User: The target is the N-terminal region of a bacteriophage P22 tailspike from an uncultured Caudovirales phage.

Target: MSALSVEPPYPAFADADGQPLEDGYIWIGTVNLNPITNPIVAYWDDALTITAVQPIRTSGGYPVYQGTPSRIYTNSDYSIQVQNKNATVVYTSLNGNAFPGSAGNLFANATGTGTQTVFSVAFVPSLIYINGVYQNQNTYTLAGGNVTFSQAPPFNSIIEFVF

Starting minibinder: DEIDEEQFKILVRNAVIMWLQSEGYKNKSEEELLKIAEELVKAVLSDKEIKKRAKEIVEEYGIAGSIEALKKLFSEWFKNQ

Structure prediction before any mutation:
């Protein structure tokens, strides 16, 4: 018997600054196509009976149906675009199944100095890339809110922490 | 610049819905909002001047850049009707 995990009841979306996405827009479309011009039917219920009007709005980071935080359902793979209240893109995916859900903070970036090995992180990263190159997990350690690389990332490299 | 007519209609509909949502149509069910949106979309697509202006916006800004501009255009047009 496996342990039961405690999961949030509704997906939460964040803006580009990691704050709850307020008055955002969520567009759901055909996988591999722009969801704004290629919408699919999304639903508010798991029985797929209550269709959702798109764009789906957010409040306090949650998709909202009739003023209430709600979960979005589809009967297929999908593309997704998330925008802030000014219609600026926060997140997009041609296949929404590509990543585990997170509160809209898909990554954090840092810049390599060529000498610095210790980098502060707000959450434990699941994956780390340097200049797009996946870092084997035995090349760094995680402790006390820090990632410590066994070798300093190169000067001006882009370090991407995926949460 | 060469958005097809079907995608253009979708963008118009999206912008109208966004405008209705922003105007505090909070007391409307989603079904009622869609009914109003369909009427407004029909009006936009039937008027030569506003339709031309909307197409110019889409050609200038593309799909991702045009939604906010279309919402503003339609907001001004609907307020003057």
């Amino acid at each position: 018997m496996s342990a039961l995990s405690v999961e949030p009841p509704y997906p939460a979306f964040a803006d580009a600054d990691g704050q709850p996405l307020e008055d955002g827009y969520i567009w759901i479309g055909t996988v591999n196509l722009n969801p704004i011009t290629n919408p699919i039917v999304a639903y508010w219920d798991d029985a797929l009976t209550i269709t959702a009007v798109q764009p789906i709005r957010t409040s306090g980071g949650y998709p909202v149906y009739q003023g209430t935080p709600s979960r979005i359902y589809t009967n297929s793979d999908y593309s997704i675009q998330v925008q802030n209240k000014n219609a600026t893109v926060v997140y997009t995916s041609l296949n929404g199944n590509a990543f585990p859900g997170s509160a809209g903070n898909l990554f954090a970036n840092a810049t390599g100095t060529g000498t610095q090995t210790v980098f502060s992180v707000a959450f434990v990263p699941s994956l780390i890339y340097i200049n797009g190159v996946y870092q084997n997990q035995n090349t760094y350690t995680l402790a006390g809110g820090n990632v410590t690389f066994s070798q300093a990332p190169p000067f001006n490299s882009i370090i991407e922490f995926v949460f | 610049d060469e958005i097809d007519e079907e995608q253009f209609k979708i963008l118009v509909r999206n912008a109208v819905i966004m405008w209705l949502q922003s105007e505090g149509y909070k007391n409307k069910s989603e079904e009622e909002l869609l009914k109003i949106a369909e009427e407004l979309v029909k009006a936009v697509l039937s008027d030569k001047e506003i339709k031309k202006r909307a197409k110019e916006i889409v050609e200038e800004y593309g799909i991702a850049g045009s939604i906010e501009a279309l919402k503003k255009l339609f907001s001004e047009w609907f307020k003057n009707q």

Expert: All structures and outcomes here are computed predictions, not laboratory measurements.

User: What does Q21->H do in the binder?

Expert: The modelled interaction gets weaker, so the starting design stays the parent. In helix 1, Q21 hydrogen-bonds to the backbone of target P55 and rests against target R57. Histidine keeps the packing but loses the bond, which probably explains the decline.

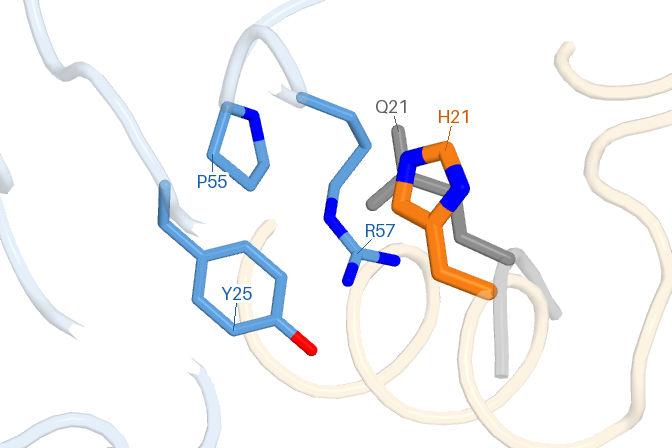
Q21->H near target Y25, P55 and R57, with the old side chain gray, the new one orange and target residues blue. These views use one predicted model apiece and draw its polar contacts as dashes; a bond that most other predictions lack is treated as absent in the text.

User: What about E68->M?

Expert: It strengthens the modelled interaction, and this variant becomes the parent. E68, in helix 4, only grazes target loop residues N86 and A87, whereas methionine settles against both. A flexible, nonpolar side chain seems to suit this patch better than a charged one.

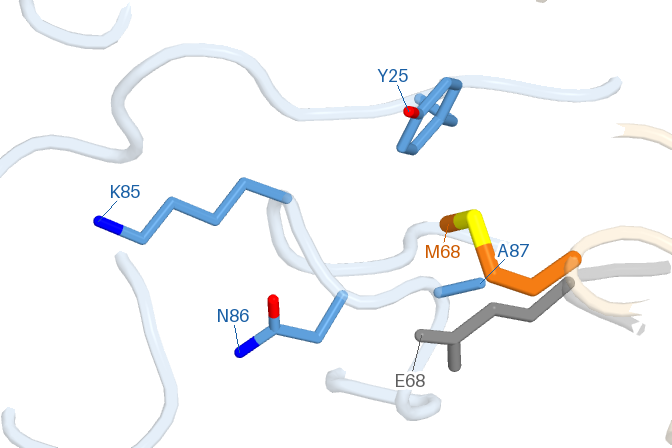
E68->M beside target Y25, K85, N86 and A87.

User: And I10->R together with L11->F?

Expert: The modelled interaction becomes much weaker, and both are dropped. These helix 1 residues lie against target T37 in the parent, with I10 also reaching target P39. The variant cannot be placed reliably. Added charge or bulk may spoil the fit, but neither substitution is tested alone.

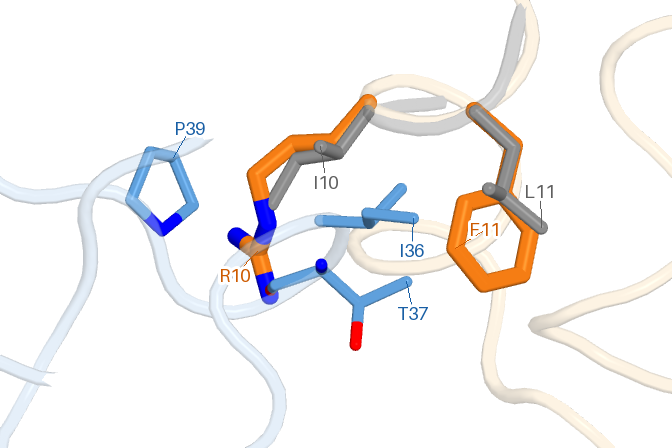
I10->R and L11->F overlaid on the parent's pose, near target I36, T37 and P39.

User: How does A64->R with I67->E fare?

Expert: This pair greatly weakens the modelled interaction, so the parent stands. In helix 4, A64 has no consistent partner, while I67 leans on target W27. No dependable arrangement emerges for the variant. A carboxylate beside that aromatic ring is plausibly costly, though the large arginine could also contribute.

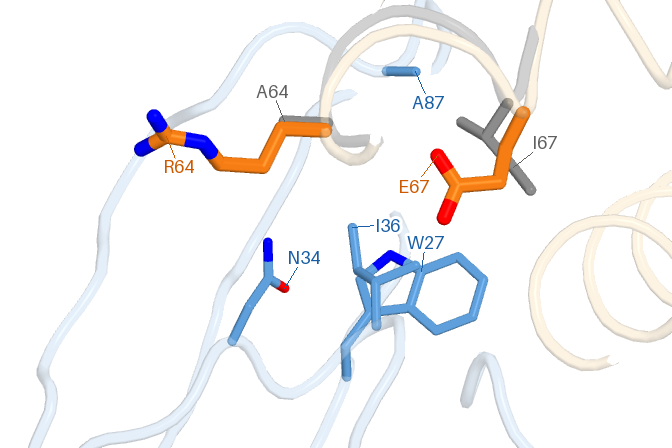
A64->R and I67->E overlaid on the parent's pose, near target W27, N34, I36 and A87.

User: What happens with M18->Q?

Expert: The modelled interaction is far weaker, and methionine stays. From helix 1, M18 nestles against target Y25, W27 and P55. Glutamine is similar in length, yet leaves the binder's placement uncertain, suggesting that these rings favor a nonpolar partner.

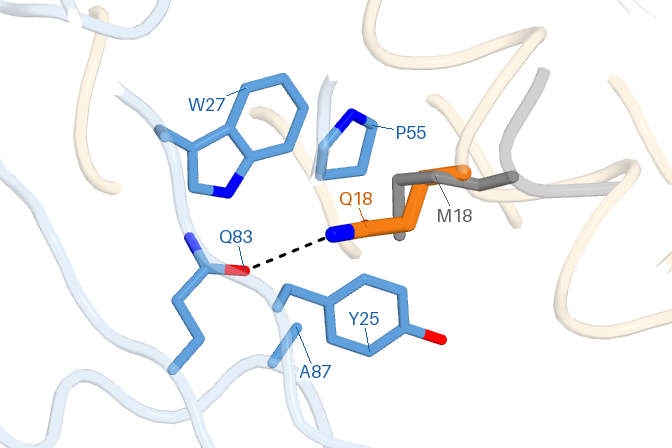
M18->Q among target Y25, W27, P55, Q83 and A87.

User: And E30->V?

Expert: It is rejected, as the modelled interaction weakens sharply. E30, in helix 2, hydrogen-bonds to target W44 and the backbone of target V53, and contacts target V53 and Y65. Valine's side chain cannot hydrogen-bond and retains only the V53 packing. Binder Q21 also loses a hydrogen bond to target R57, and binder K26 its salt bridge with target D23, so E30 may anchor this whole region.

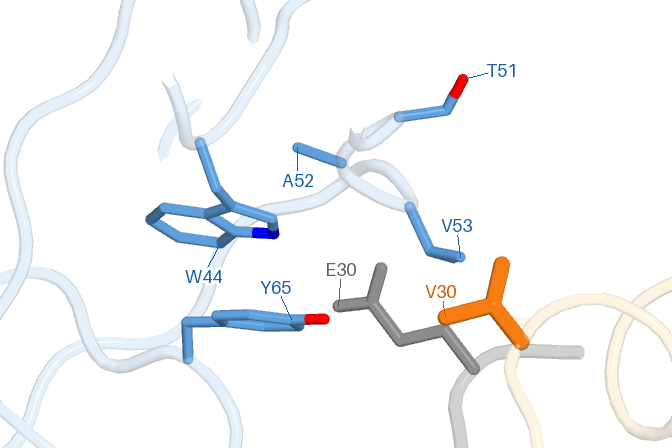
E30->V beside target W44, T51, A52, V53 and Y65.

User: What comes of A64->S plus K71->L?

Expert: The modelled interaction is essentially unchanged, and neither helix 4 substitution is kept. Serine brushes target I36 and Q81 where alanine has no regular contact, while leucine gives up lysine's faint touch on target Y25. Binder I67 gains packing against target A87. These shifts may be negligible or may cancel.

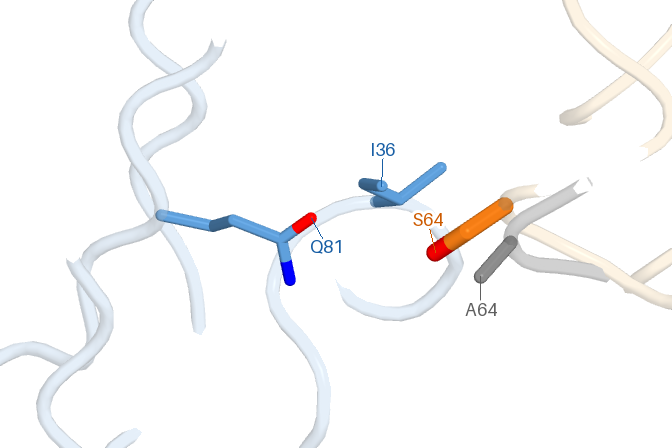
A64->S near target I36 and Q81, with the parent overlaid on the new pose.

User: How about I67->F?

Expert: A much weaker modelled interaction results, so the parent is retained. Isoleucine contacts target W27, whereas phenylalanine sits against target I36. Elsewhere, binder I17 gains contact with target P55, but binder Q21 loses its bond to target R57. The rigid ring may be too bulky, nudging the binder out of position.

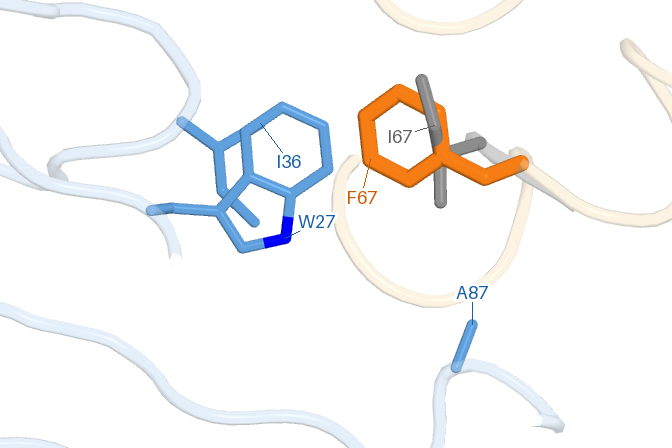
I67->F near target W27, I36 and A87.

User: What does A64->N do?

Expert: The modelled interaction gets stronger, making this the new parent. Unlike alanine, asparagine hydrogen-bonds to target Q81. Binder I67 also picks up target A87, but that happens in the serine variant too, without a net gain. The likelier explanation is an amide that reaches far enough to form the bond.

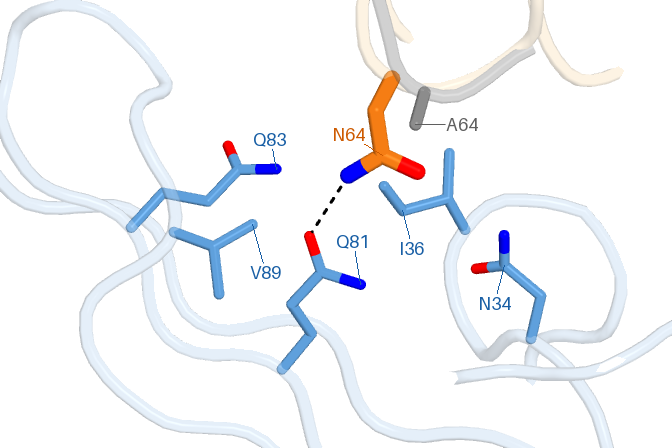
A64->N near target N34, I36, Q81, Q83 and V89, with the parent overlaid on the new pose.

User: And E2->D with I67->L?

Expert: Together they strengthen the modelled interaction, and both carry forward. Binder position 2, in the N-terminal loop, has no lasting target contact either way. I67 rests on target A87 in the parent, while leucine engages target W27 and I36. Its different branching probably improves the fit without phenylalanine's bulk, although its effect is not isolated.

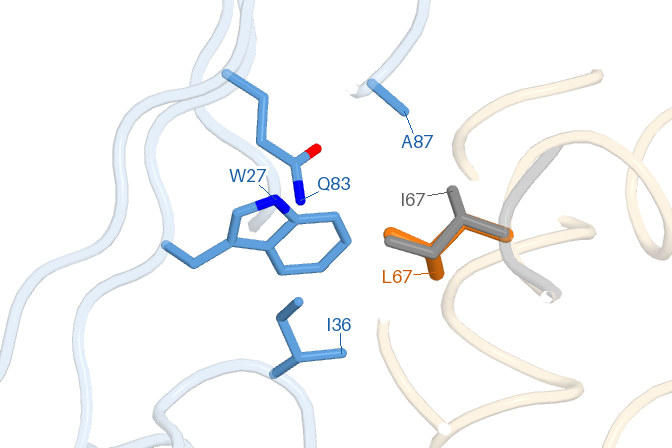
I67->L beside target W27, I36, Q83 and A87.

User: What about I63->M?

Expert: That weakens the modelled interaction, so isoleucine remains. I63, in helix 4, spans target I36 and T37. Methionine holds only T37, although binder N64 now meets target I36. A compact, branched hydrophobic side chain appears to fit this loop better.

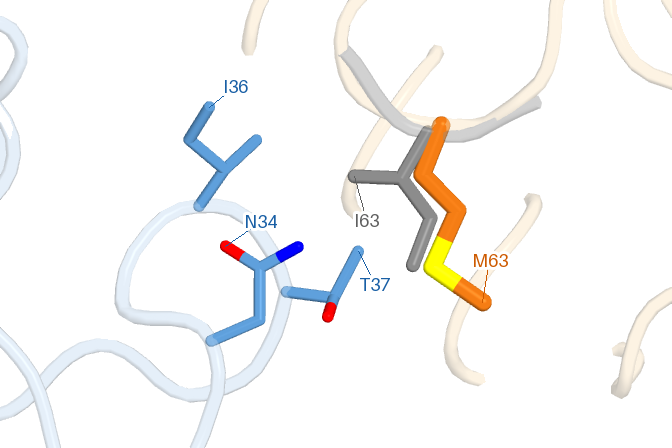
I63->M near target N34, I36 and T37.

User: How does I3->L fare?

Expert: The modelled interaction stays about level, and the substitution is not adopted. Neither side chain engages the target consistently from this binder loop, which fits the lack of effect.

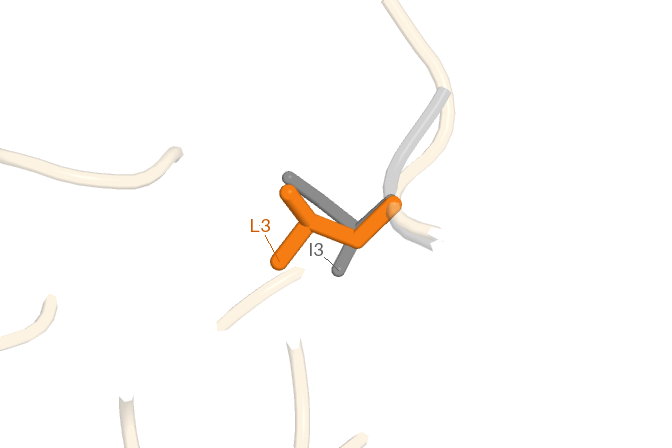
I3->L, with no target residue close enough to be drawn.

User: What happens with S29->N, E30->K and I63->T?

Expert: The modelled interaction gets far weaker, and all three are discarded. In the parent, loop residue S29 skims target Q66, E30 bonds to target W44 and V53, and I63 covers target I36 and T37. The variant has no trustworthy placement. Lysine cannot accept glutamate's hydrogen bonds and threonine offers less nonpolar surface, so either could hurt, but the individual effects cannot be separated.

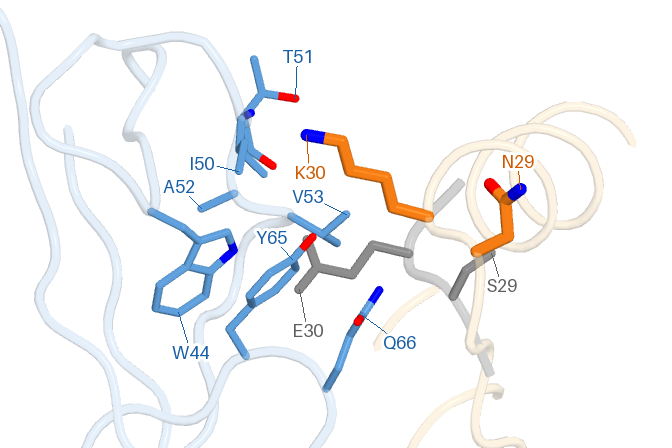
E30->K and S29->N overlaid on the parent's pose, near target W44, I50, T51, A52, V53, Y65 and Q66.

User: And I17->V, Q21->H and W77->F?

Expert: The modelled interaction comes out weaker, leaving the parent in place. In helix 1, valine keeps I17's contact with target V53 and adds target P55. Binder position 77, in helix 4, has no stable target contact before or after. Histidine still lies against target R57 but loses Q21's hydrogen bonds to that residue and the target P55 backbone. It is the likeliest cause, since Q21->H is also unfavorable alone.

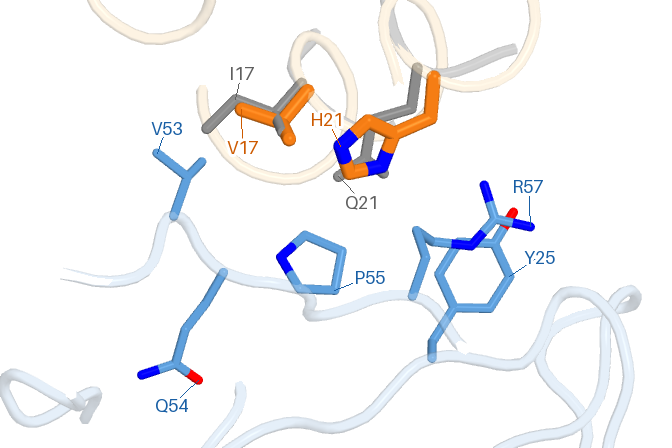
I17->V and Q21->H near target Y25, V53, Q54, P55 and R57.

User: What about D1->S, D2->P and S29->P?

Expert: They make the modelled interaction stronger, and all three are kept. The contacts do not explain why: binder positions 1 and 2 still lack regular partners, and position 29 still only skims target Q66. Proline might stiffen these loops, but that is conjecture.

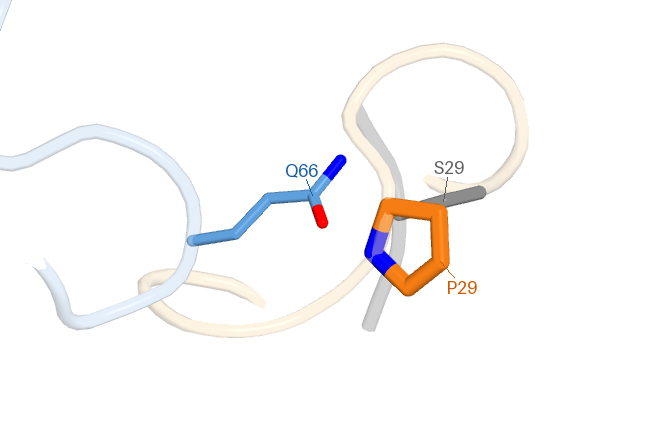
S29->P beside target Q66.

User: Which design is best overall?

Expert: That last variant, whose modelled interaction is much stronger than the starting design's, with a confidently predicted interface. Relative to the start, it carries D1->S, E2->P, S29->P, A64->N, I67->L and E68->M.

Final sequence: SPIDEEQFKILVRNAVIMWLQSEGYKNKPEEELLKIAEELVKAVLSDKEIKKRAKEIVEEYGINGSLMALKKLFSEWFKNQ

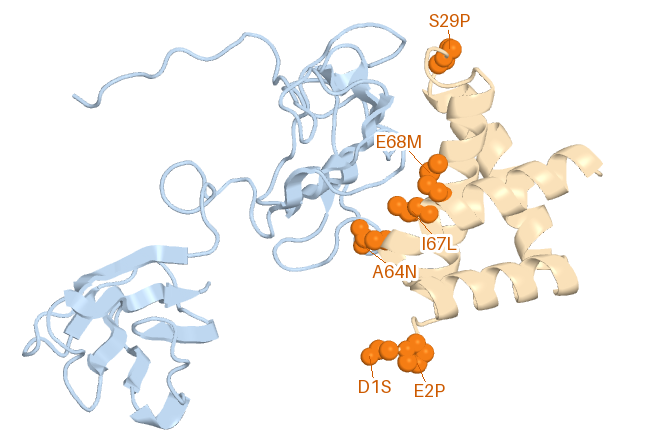
The final complex, with the target pale blue, the binder pale orange and side chains that differ from the start as orange spheres.

User: What does this target want from a binder?

Expert: The predictions favor nonpolar side chains of moderate size: M18 against target Y25, W27 and P55; L67 against target W27, I36 and A87; and M68 against target N86 and A87. Binder I10, L11 and I63 cover the target loop from I36 to P39.

Around that packing, they favor well-placed polar groups: E30 bonding to target W44 and the V53 backbone, Q21 to target R57 and the P55 backbone, and N64 to target N34 and Q81.

They disfavor glutamine at binder position 18, histidine at 21, valine at 30, methionine at 63 and phenylalanine at 67. New charges at binder positions 10, 64 or 67, or a reversed charge at 30, also look risky, though that evidence comes only from combined substitutions.